Scientist: The binder covers a surface of helices and connecting loops on a helix-turn-helix transcriptional regulator from Aromatoleum.

The target is: MDTAMHEAATSKVITLSPQAEAAIVFWSAPMDSMHTAQTVCAVTGMAFNTLTNWRSQGEGPKSVRRGGRAYYRKSDVLAWMQGE

The starting antibody Fv is: VH: EVQLVQSGAEVKKPGESLRISCKGSGYTFTFYSLEWVRQMPGKGLEWMGDIYPRSSLTNYSPSFQGHVTISADKSISTAYLQWSSLKASDTAMYYCARIGVAEGFPLAYWGQGTLVTVSS VL: DIVMTQTPLSLPVTPGEPASISCKSSQSLYSEDFEDNLLTWYLQKPGQSPQLLIYWASDRASGVPDRFSGSGSGTDFTLKISRVEAEDVGVYYCQNRLGTPLTFGQGTKLEIK

Backbone model:
């Protein structure tokens, strides 16, 4: 799996980027956990503008908004990645 | 290591069609957005658009909407930039680039460029 | 469209001296989702493809010397080189990564005088 975690883990000194840490949290979290757009981009490799532009058109993982931020349920992200 | 290898230089006439390619290797092609950037001779960089190959979701700069088509063939890890009818003003260097997740999603990996010359 | 304006467009520098490049956007590049500014700097050396220097306004990409630093927020950003070296010659571009279209600045050509 090509992830920020994989890229960080191949360095000689294990220093995790914030994106790698977010991905680790995502994969270890419960299926009903909520995650930020940054985490979704890290897990999927989708550029942020793609996530936000297509979100408004019903594409990409389902999201809910709280204030000015979008949140994504782990199960919805995985369903979208698998094509459900 | 991540590599983006672009197709070779092209010399074309106005009105002809063209498709140039960008083959990704050293990573899972479908997991990363890939973008196209134009550089006209002696000019700056211009963002043209992007594709997320897993879902074929695309975005275009308004300057290029309707003038080019961005696509990908996942089976051969290749992205495409295509014109149905070239203009002399399409003479430029064209780069493909992939986002870097560890780098916070900028264009971290760049192809070598494809020079397209359109002249009568 | 977010317009990115760089100044100066041409920057002759004596080796060993500092350099500073301004990039201003027509609207804020702050993302609540990232809690940071989605402003990126690239360098294109003569005859080469662009290369990433700075992301999120101030974070250096791997392998970029610490003489390069980025700063700023909102609409006003700066790239600084504390001591210019011959290998720093090229064109510097800022780019909006907040929203489509992901526009570039016009570029700043840094050259040794």

Colleague: Every structure and binding effect here is computed, not measured. H: and L: mark the binder's heavy and light chains, target residues have no prefix, and numbering is sequential along each chain.

Scientist: H:Y52 hydrogen-bonds to the T44 backbone and lies against G45, M46 and W80. H:S55 also meets W80, and L:G99 grazes N49. Is H:Y52F+H:S55L+L:G99P favourable for binding?

Colleague: No, it is predicted to be very unfavourable, with no reliable placement on the target. Losing the tyrosine hydroxyl may matter, but the changes cannot be separated.

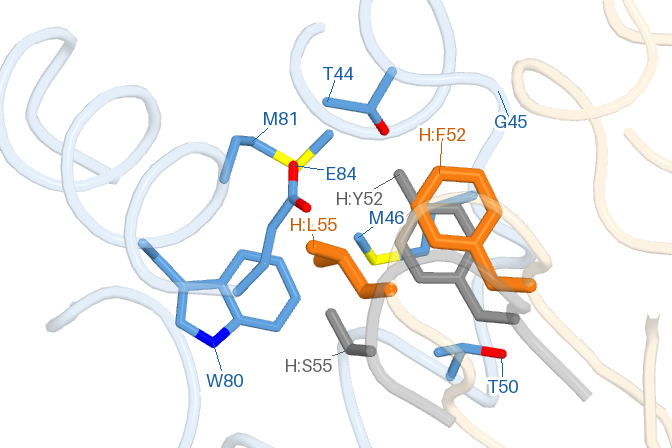
H:Y52F and H:S55L near T44, M46 and W80, with old side chains gray, new ones orange and target residues blue. These views use one predicted model apiece and draw its polar contacts as dashes; the text goes by what most predictions agree on, which may be fewer bonds.

Scientist: H:Y32 bonds to the T3 backbone, H:L57 touches T50, W54 and E59, and L:L102 rests against N49. Does H:Y32E+H:L57Y+L:L102Y improve recognition?

Colleague: No, predicted recognition worsens sharply, and no convincing complex forms. The tyrosines might be too bulky for the leucine sites, or the glutamate could be responsible.

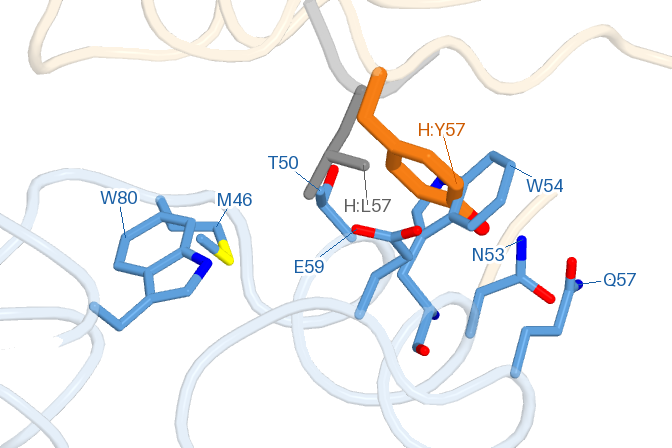
H:L57Y overlaid on the parent's pose, near T50, W54 and E59.

Scientist: H:F31, in CDR-H1, only brushes M1, T44 and G45. Would H:F31R help or hurt?

Colleague: It is predicted to help, so this mutant becomes the parent. The arginine's backbone hydrogen-bonds to T3. A polar side chain probably suits a site where the ring has little to cover.

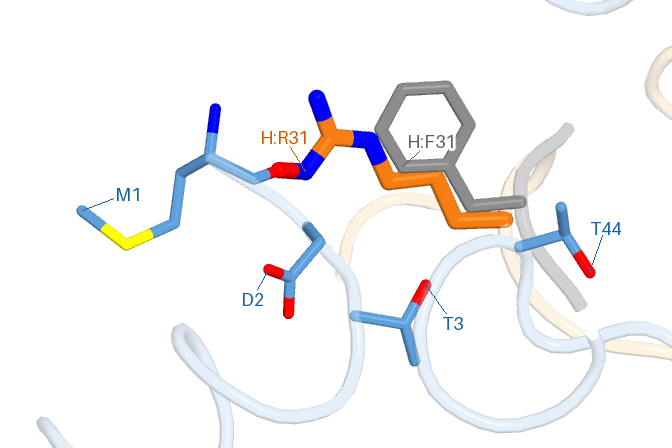
H:F31R beside M1, D2, T3 and T44.

Scientist: H:R54 bonds to the M81 backbone and forms a salt bridge with E84, while the H:A102 backbone bonds to E7. Is H:R54K+H:A102P likely to harm binding?

Colleague: Yes, harm is predicted, and the parent stays. Lysine keeps the M81 bond but loses the salt bridge. Proline, which has no amide hydrogen, meets Q19 instead of bonding to E7, and neighbouring H:V101 leaves Q19 and A42. These losses apparently outweigh gains elsewhere, including a salt bridge from L:D33 to R55.

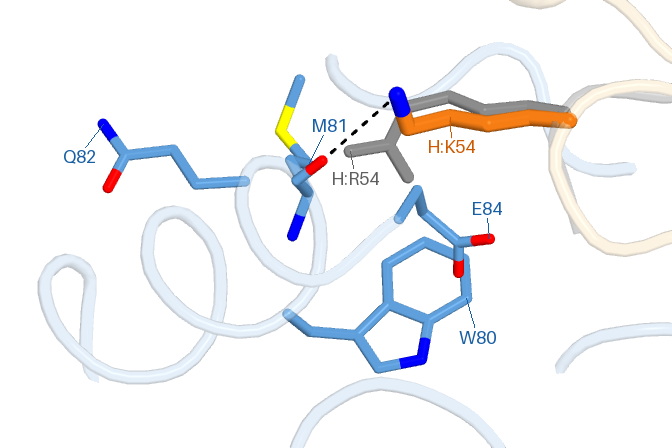
H:R54K beside W80, M81 and E84.

Scientist: H:I99, in CDR-H3, sits against G45 and A47. What happens to affinity with H:I99M?

Colleague: Predicted affinity falls steeply, and the binding position becomes uncertain. These small loop residues may fit a compact, branched side chain better than a long, flexible one.

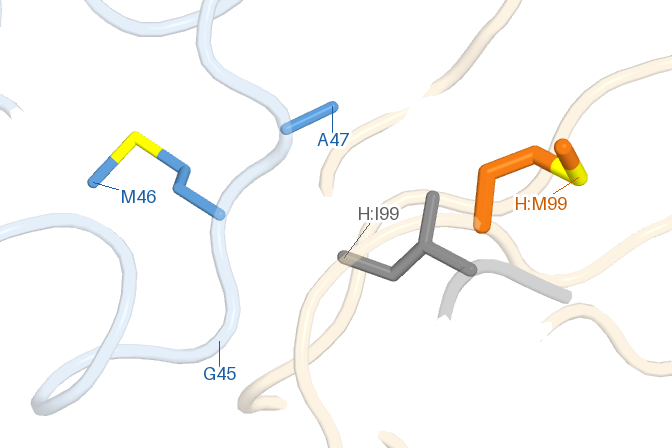
H:I99M next to G45, M46 and A47.

Scientist: H:Y52 spans T44 to M46 and W80, H:V101 touches T3, A4, Q19 and A42, and L:L102 meets N49. Is H:Y52F+H:V101F+L:L102D tolerated?

Colleague: No, much of the predicted affinity is lost, with no dependable structure to inspect. The missing hydroxyl, added bulk or a partly buried charge could each contribute.

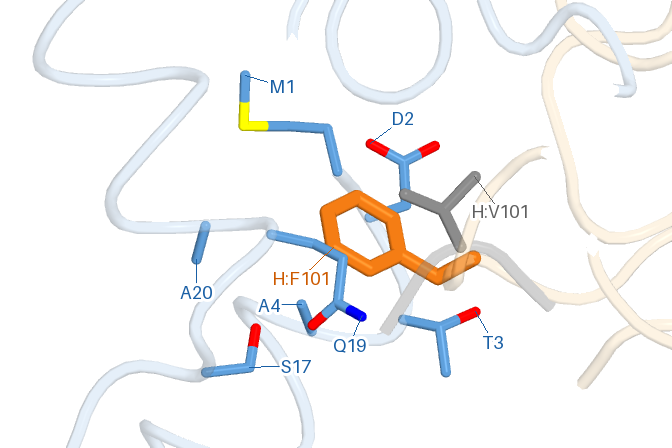
H:V101F near T3, A4 and Q19.

Scientist: H:D50, in CDR-H2, hydrogen-bonds to N49. Is H:D50F a favourable change?

Colleague: No, it is computed to be strongly unfavourable, leaving the docking unresolved. Phenylalanine cannot make that bond and probably crowds a polar spot.

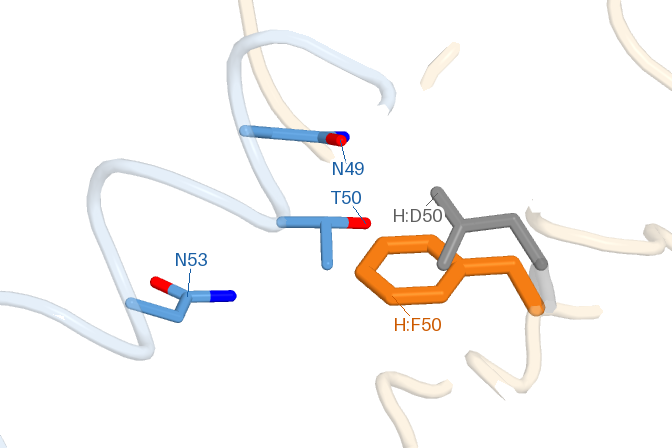
H:D50F facing N49, T50 and N53.

Scientist: L:F34, in CDR-L1, lies against Q38 and F48, and H:Y52 still covers the G45 loop and W80. Does H:Y52D+L:F34I improve recognition?

Colleague: No, modelled recognition is far worse, without a credible complex. Aspartate would remove the ring beside W80, a plausible cost, though the isoleucine's share is unknown.

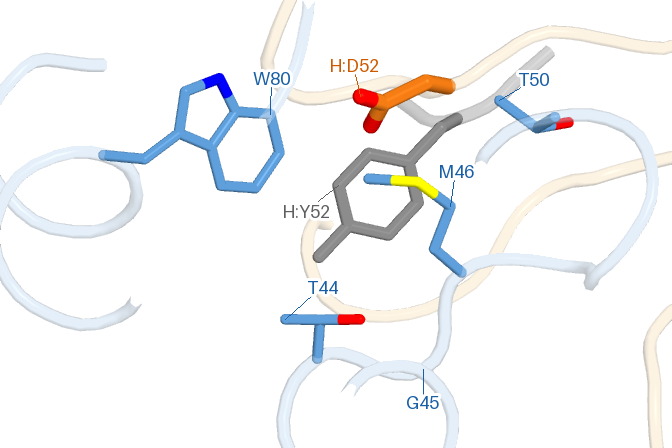
H:Y52D overlaid on the parent's pose, near T44, G45, M46 and W80.

Scientist: With H:A102 bonded through its backbone to E7 and L:F34 against Q38 and F48, would H:A102S+L:F34L help or hurt?

Colleague: It helps in the prediction, and both changes carry forward. Serine only skims S17 and Q19, while leucine keeps Q38 and F48. L:D33 gains a salt bridge to R55, H:S55 reaches E84 and H:F105 reaches Q38, although H:L57 leaves E59. The loops may settle better overall, but neither change can take sole credit.

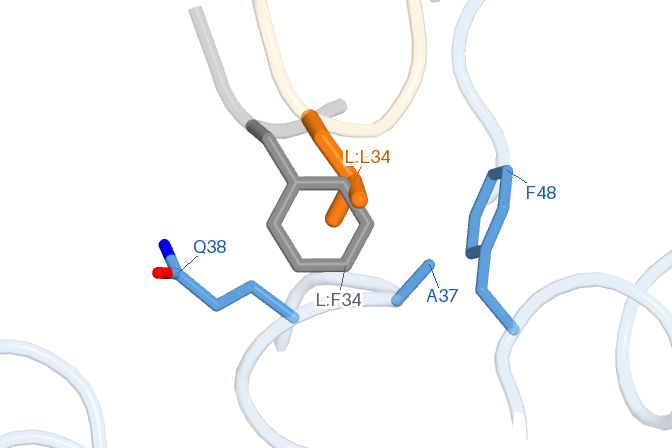
L:F34L beside A37, Q38 and F48.

Scientist: H:Y52 and H:R54 bond to the backbones of T44 and M81 respectively, and L:L38 leans on F48. What does H:Y52D+H:R54K+L:L38G do to affinity?

Colleague: Expected affinity drops a long way, and no clear binding mode emerges. Stripping hydrophobic cover from both W80 and F48 is a possible cause.

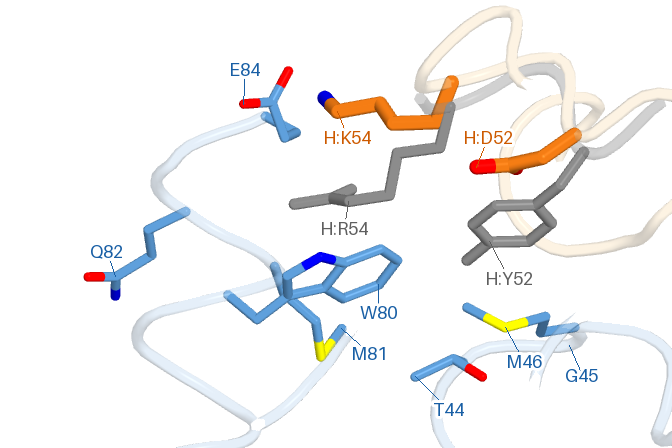
H:Y52D and H:R54K overlaid on the parent's pose, near T44, W80, M81 and E84.

Scientist: L:E32 touches G68, and its backbone bonds to R69. Is L:E32Y tolerated without loss of affinity?

Colleague: No, the predicted loss is large, and the binder cannot be placed reliably. Tyrosine could make the same backbone bond, so that contact doesn't explain it. Perhaps negative charge matters near R69, or the ring fits poorly.

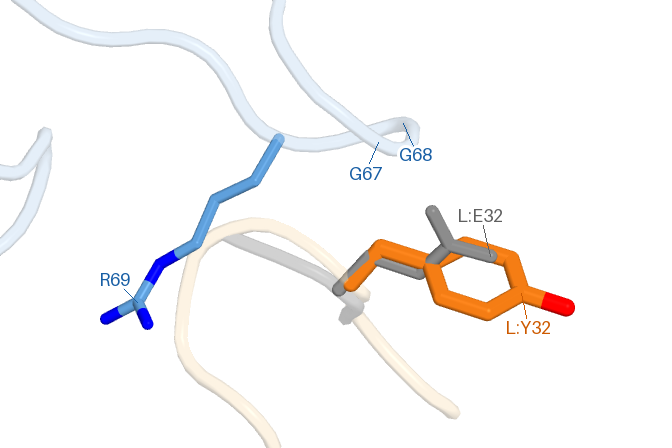
L:E32Y beside G67, G68 and R69.

Scientist: L:D33 pairs with R55, hydrogen-bonds to R69 and A70, and touches A37 and F48. L:L34 contacts Q38 and F48. Is L:D33G+L:L34N favourable?

Colleague: No, it is modelled as highly unfavourable, with no trustworthy arrangement. It removes both a charge partner and a hydrophobic side chain, and glycine may also loosen the loop.

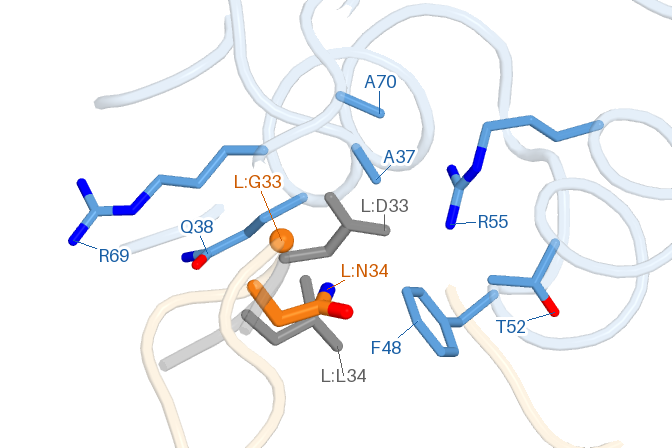
L:D33G and L:L34N among Q38, F48, R55 and R69.

Scientist: H:T58 grazes W54, L:E35 forms a salt bridge with R69, and L:R97, in CDR-L3, just reaches F48. Does H:T58Y+L:E35Q+L:R97I improve recognition?

Colleague: Yes, predicted recognition improves, making this the parent. The H:Y58 backbone bonds to W54, L:Q35 lies against R69 and hydrogen-bonds to it, and L:I97 remains marginal to F48. L:L34 gains A37, while H:F105 loses Q38. Small shifts in fit may be responsible, but this mutant alone cannot say which change matters.

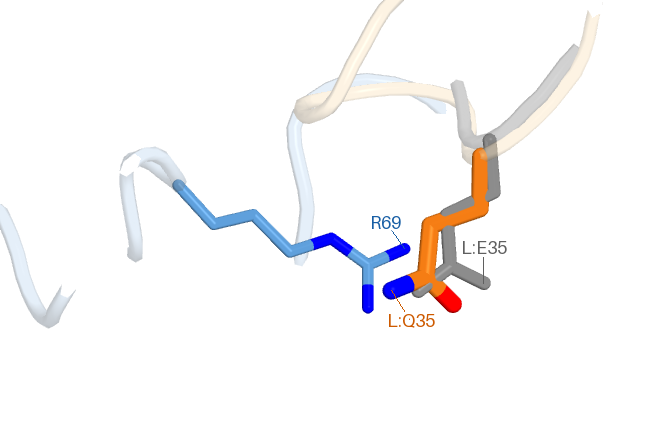
L:E35Q next to R69.

Scientist: Given that faint contact between L:I97 and F48, is L:I97E likely to be harmful?

Colleague: Yes, it is predicted to harm binding, so isoleucine stays. Glutamate hardly meets F48 either, but L:T100 loses its bond to N49 and L:L34 leaves A37, while H:F105 regains Q38. The charge may disturb neighbouring loops.

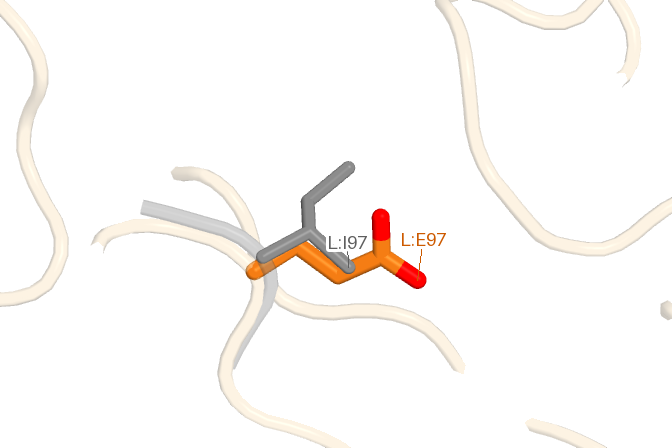
L:I97E, with no target residue close enough to draw.

Scientist: L:Q35 hydrogen-bonds to R69. What happens to affinity on reverting it with L:Q35E?

Colleague: Computed affinity falls, so glutamine is kept. The salt bridge returns and the H:R31 backbone regains its bond to T3, but H:F105 loses Q19. This reversal isolates a benefit from glutamine. Possibly the ion pair doesn't repay the cost of removing water from a charged group.

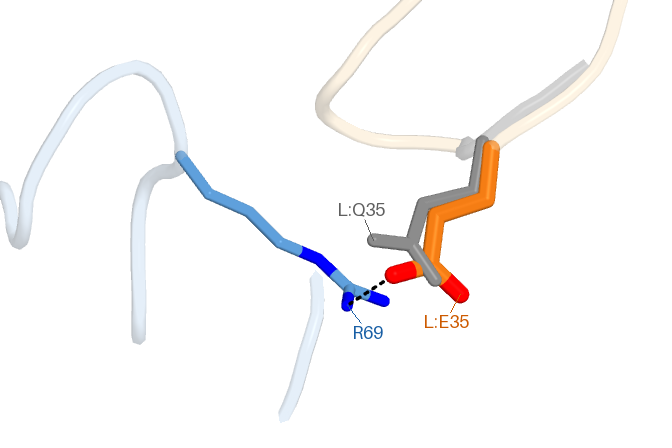
L:Q35E next to R69.

Scientist: H:F105 rests on Q19, C41 and A42, and H:Y52 on T44 to M46 and W80. Is H:Y52D+H:F105K tolerated?

Colleague: No, predicted affinity is greatly reduced, and the complex is ill-defined. Swapping both rings for charged groups probably sacrifices hydrophobic packing.

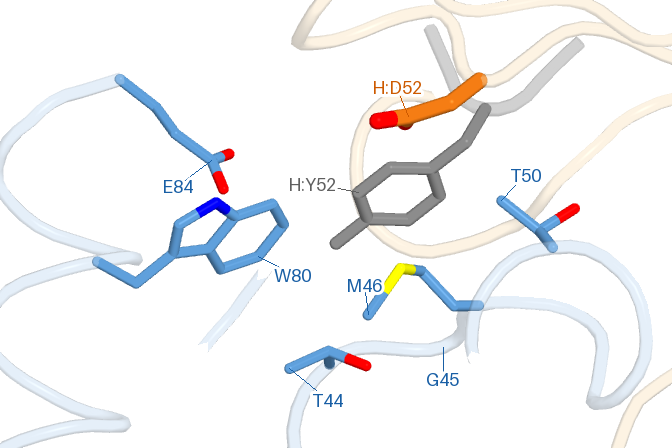
H:Y52D overlaid on the parent's pose, near T44, M46 and W80.

Scientist: H:N59 hydrogen-bonds to T50, N53 and W54, and H:V101 touches Q19 and A42. Is H:N59M+H:V101N favourable?

Colleague: No, the prediction is very unfavourable, with no settled position for the binder. Methionine cannot reproduce that polar network, and asparagine makes a nonpolar contact polar. Either could be the cause.

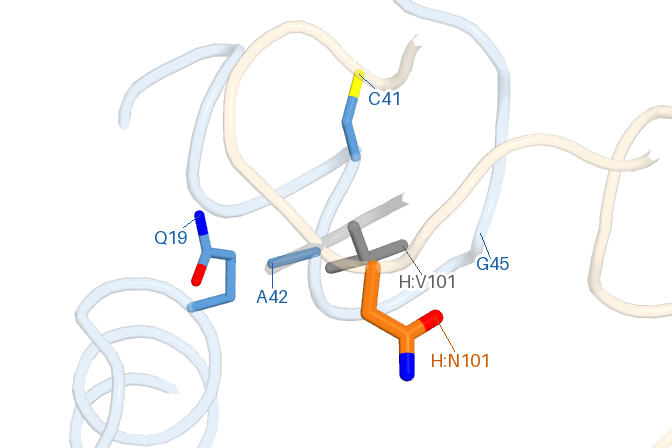
H:V101N near Q19, C41, A42 and G45.

Scientist: Which design is best overall?

Colleague: The one carrying H:F31R+H:T58Y+H:A102S+L:F34L+L:E35Q+L:R97I. It is predicted to bind far better than the start, with a confidently modelled interface in which H:R31 bonds to the V43 backbone.

Its sequence is: VH: EVQLVQSGAEVKKPGESLRISCKGSGYTFTRYSLEWVRQMPGKGLEWMGDIYPRSSLYNYSPSFQGHVTISADKSISTAYLQWSSLKASDTAMYYCARIGVSEGFPLAYWGQGTLVTVSS VL: DIVMTQTPLSLPVTPGEPASISCKSSQSLYSEDLQDNLLTWYLQKPGQSPQLLIYWASDRASGVPDRFSGSGSGTDFTLKISRVEAEDVGVYYCQNILGTPLTFGQGTKLEIK

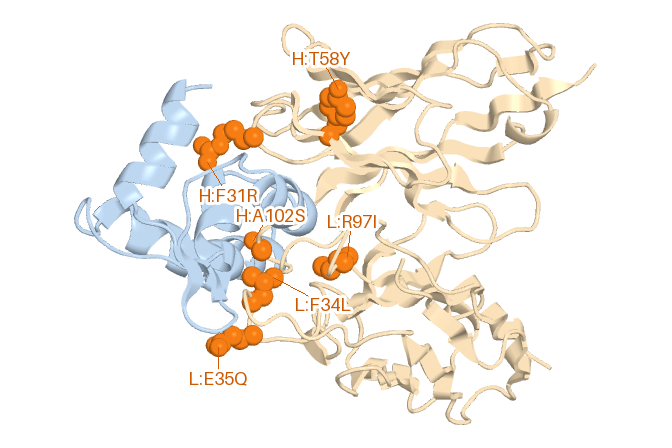
The final complex, with the target pale blue, the binder pale orange and side chains that differ from the start as orange spheres.

Scientist: What does this target want from a binder?

Colleague: The predictions favour hydrophobic cover from C41 to F48 and over W80: aromatic H:Y52 and H:F105, branched H:I99 and H:V101, and leucines at L:34 and L:38. They also favour polar partners around it: H:D50 for N49, H:N59 for T50, N53 and W54, H:R54 for E84, and L:D33 for R55.

The firmest evidence comes from single changes, which favour arginine over phenylalanine at H:31 and glutamine over glutamate at L:35. They argue against phenylalanine at H:50, methionine at H:99, tyrosine at L:32 and glutamate at L:97. The other preferences rest on contacts and combined changes. Every mutant replacing H:Y52 fares far worse, for instance, but none replaces it alone. Overall, the predictions favour keeping the central rings and hydrogen bonds, refining lightly engaged positions, and avoiding new charges at hydrophobic contacts.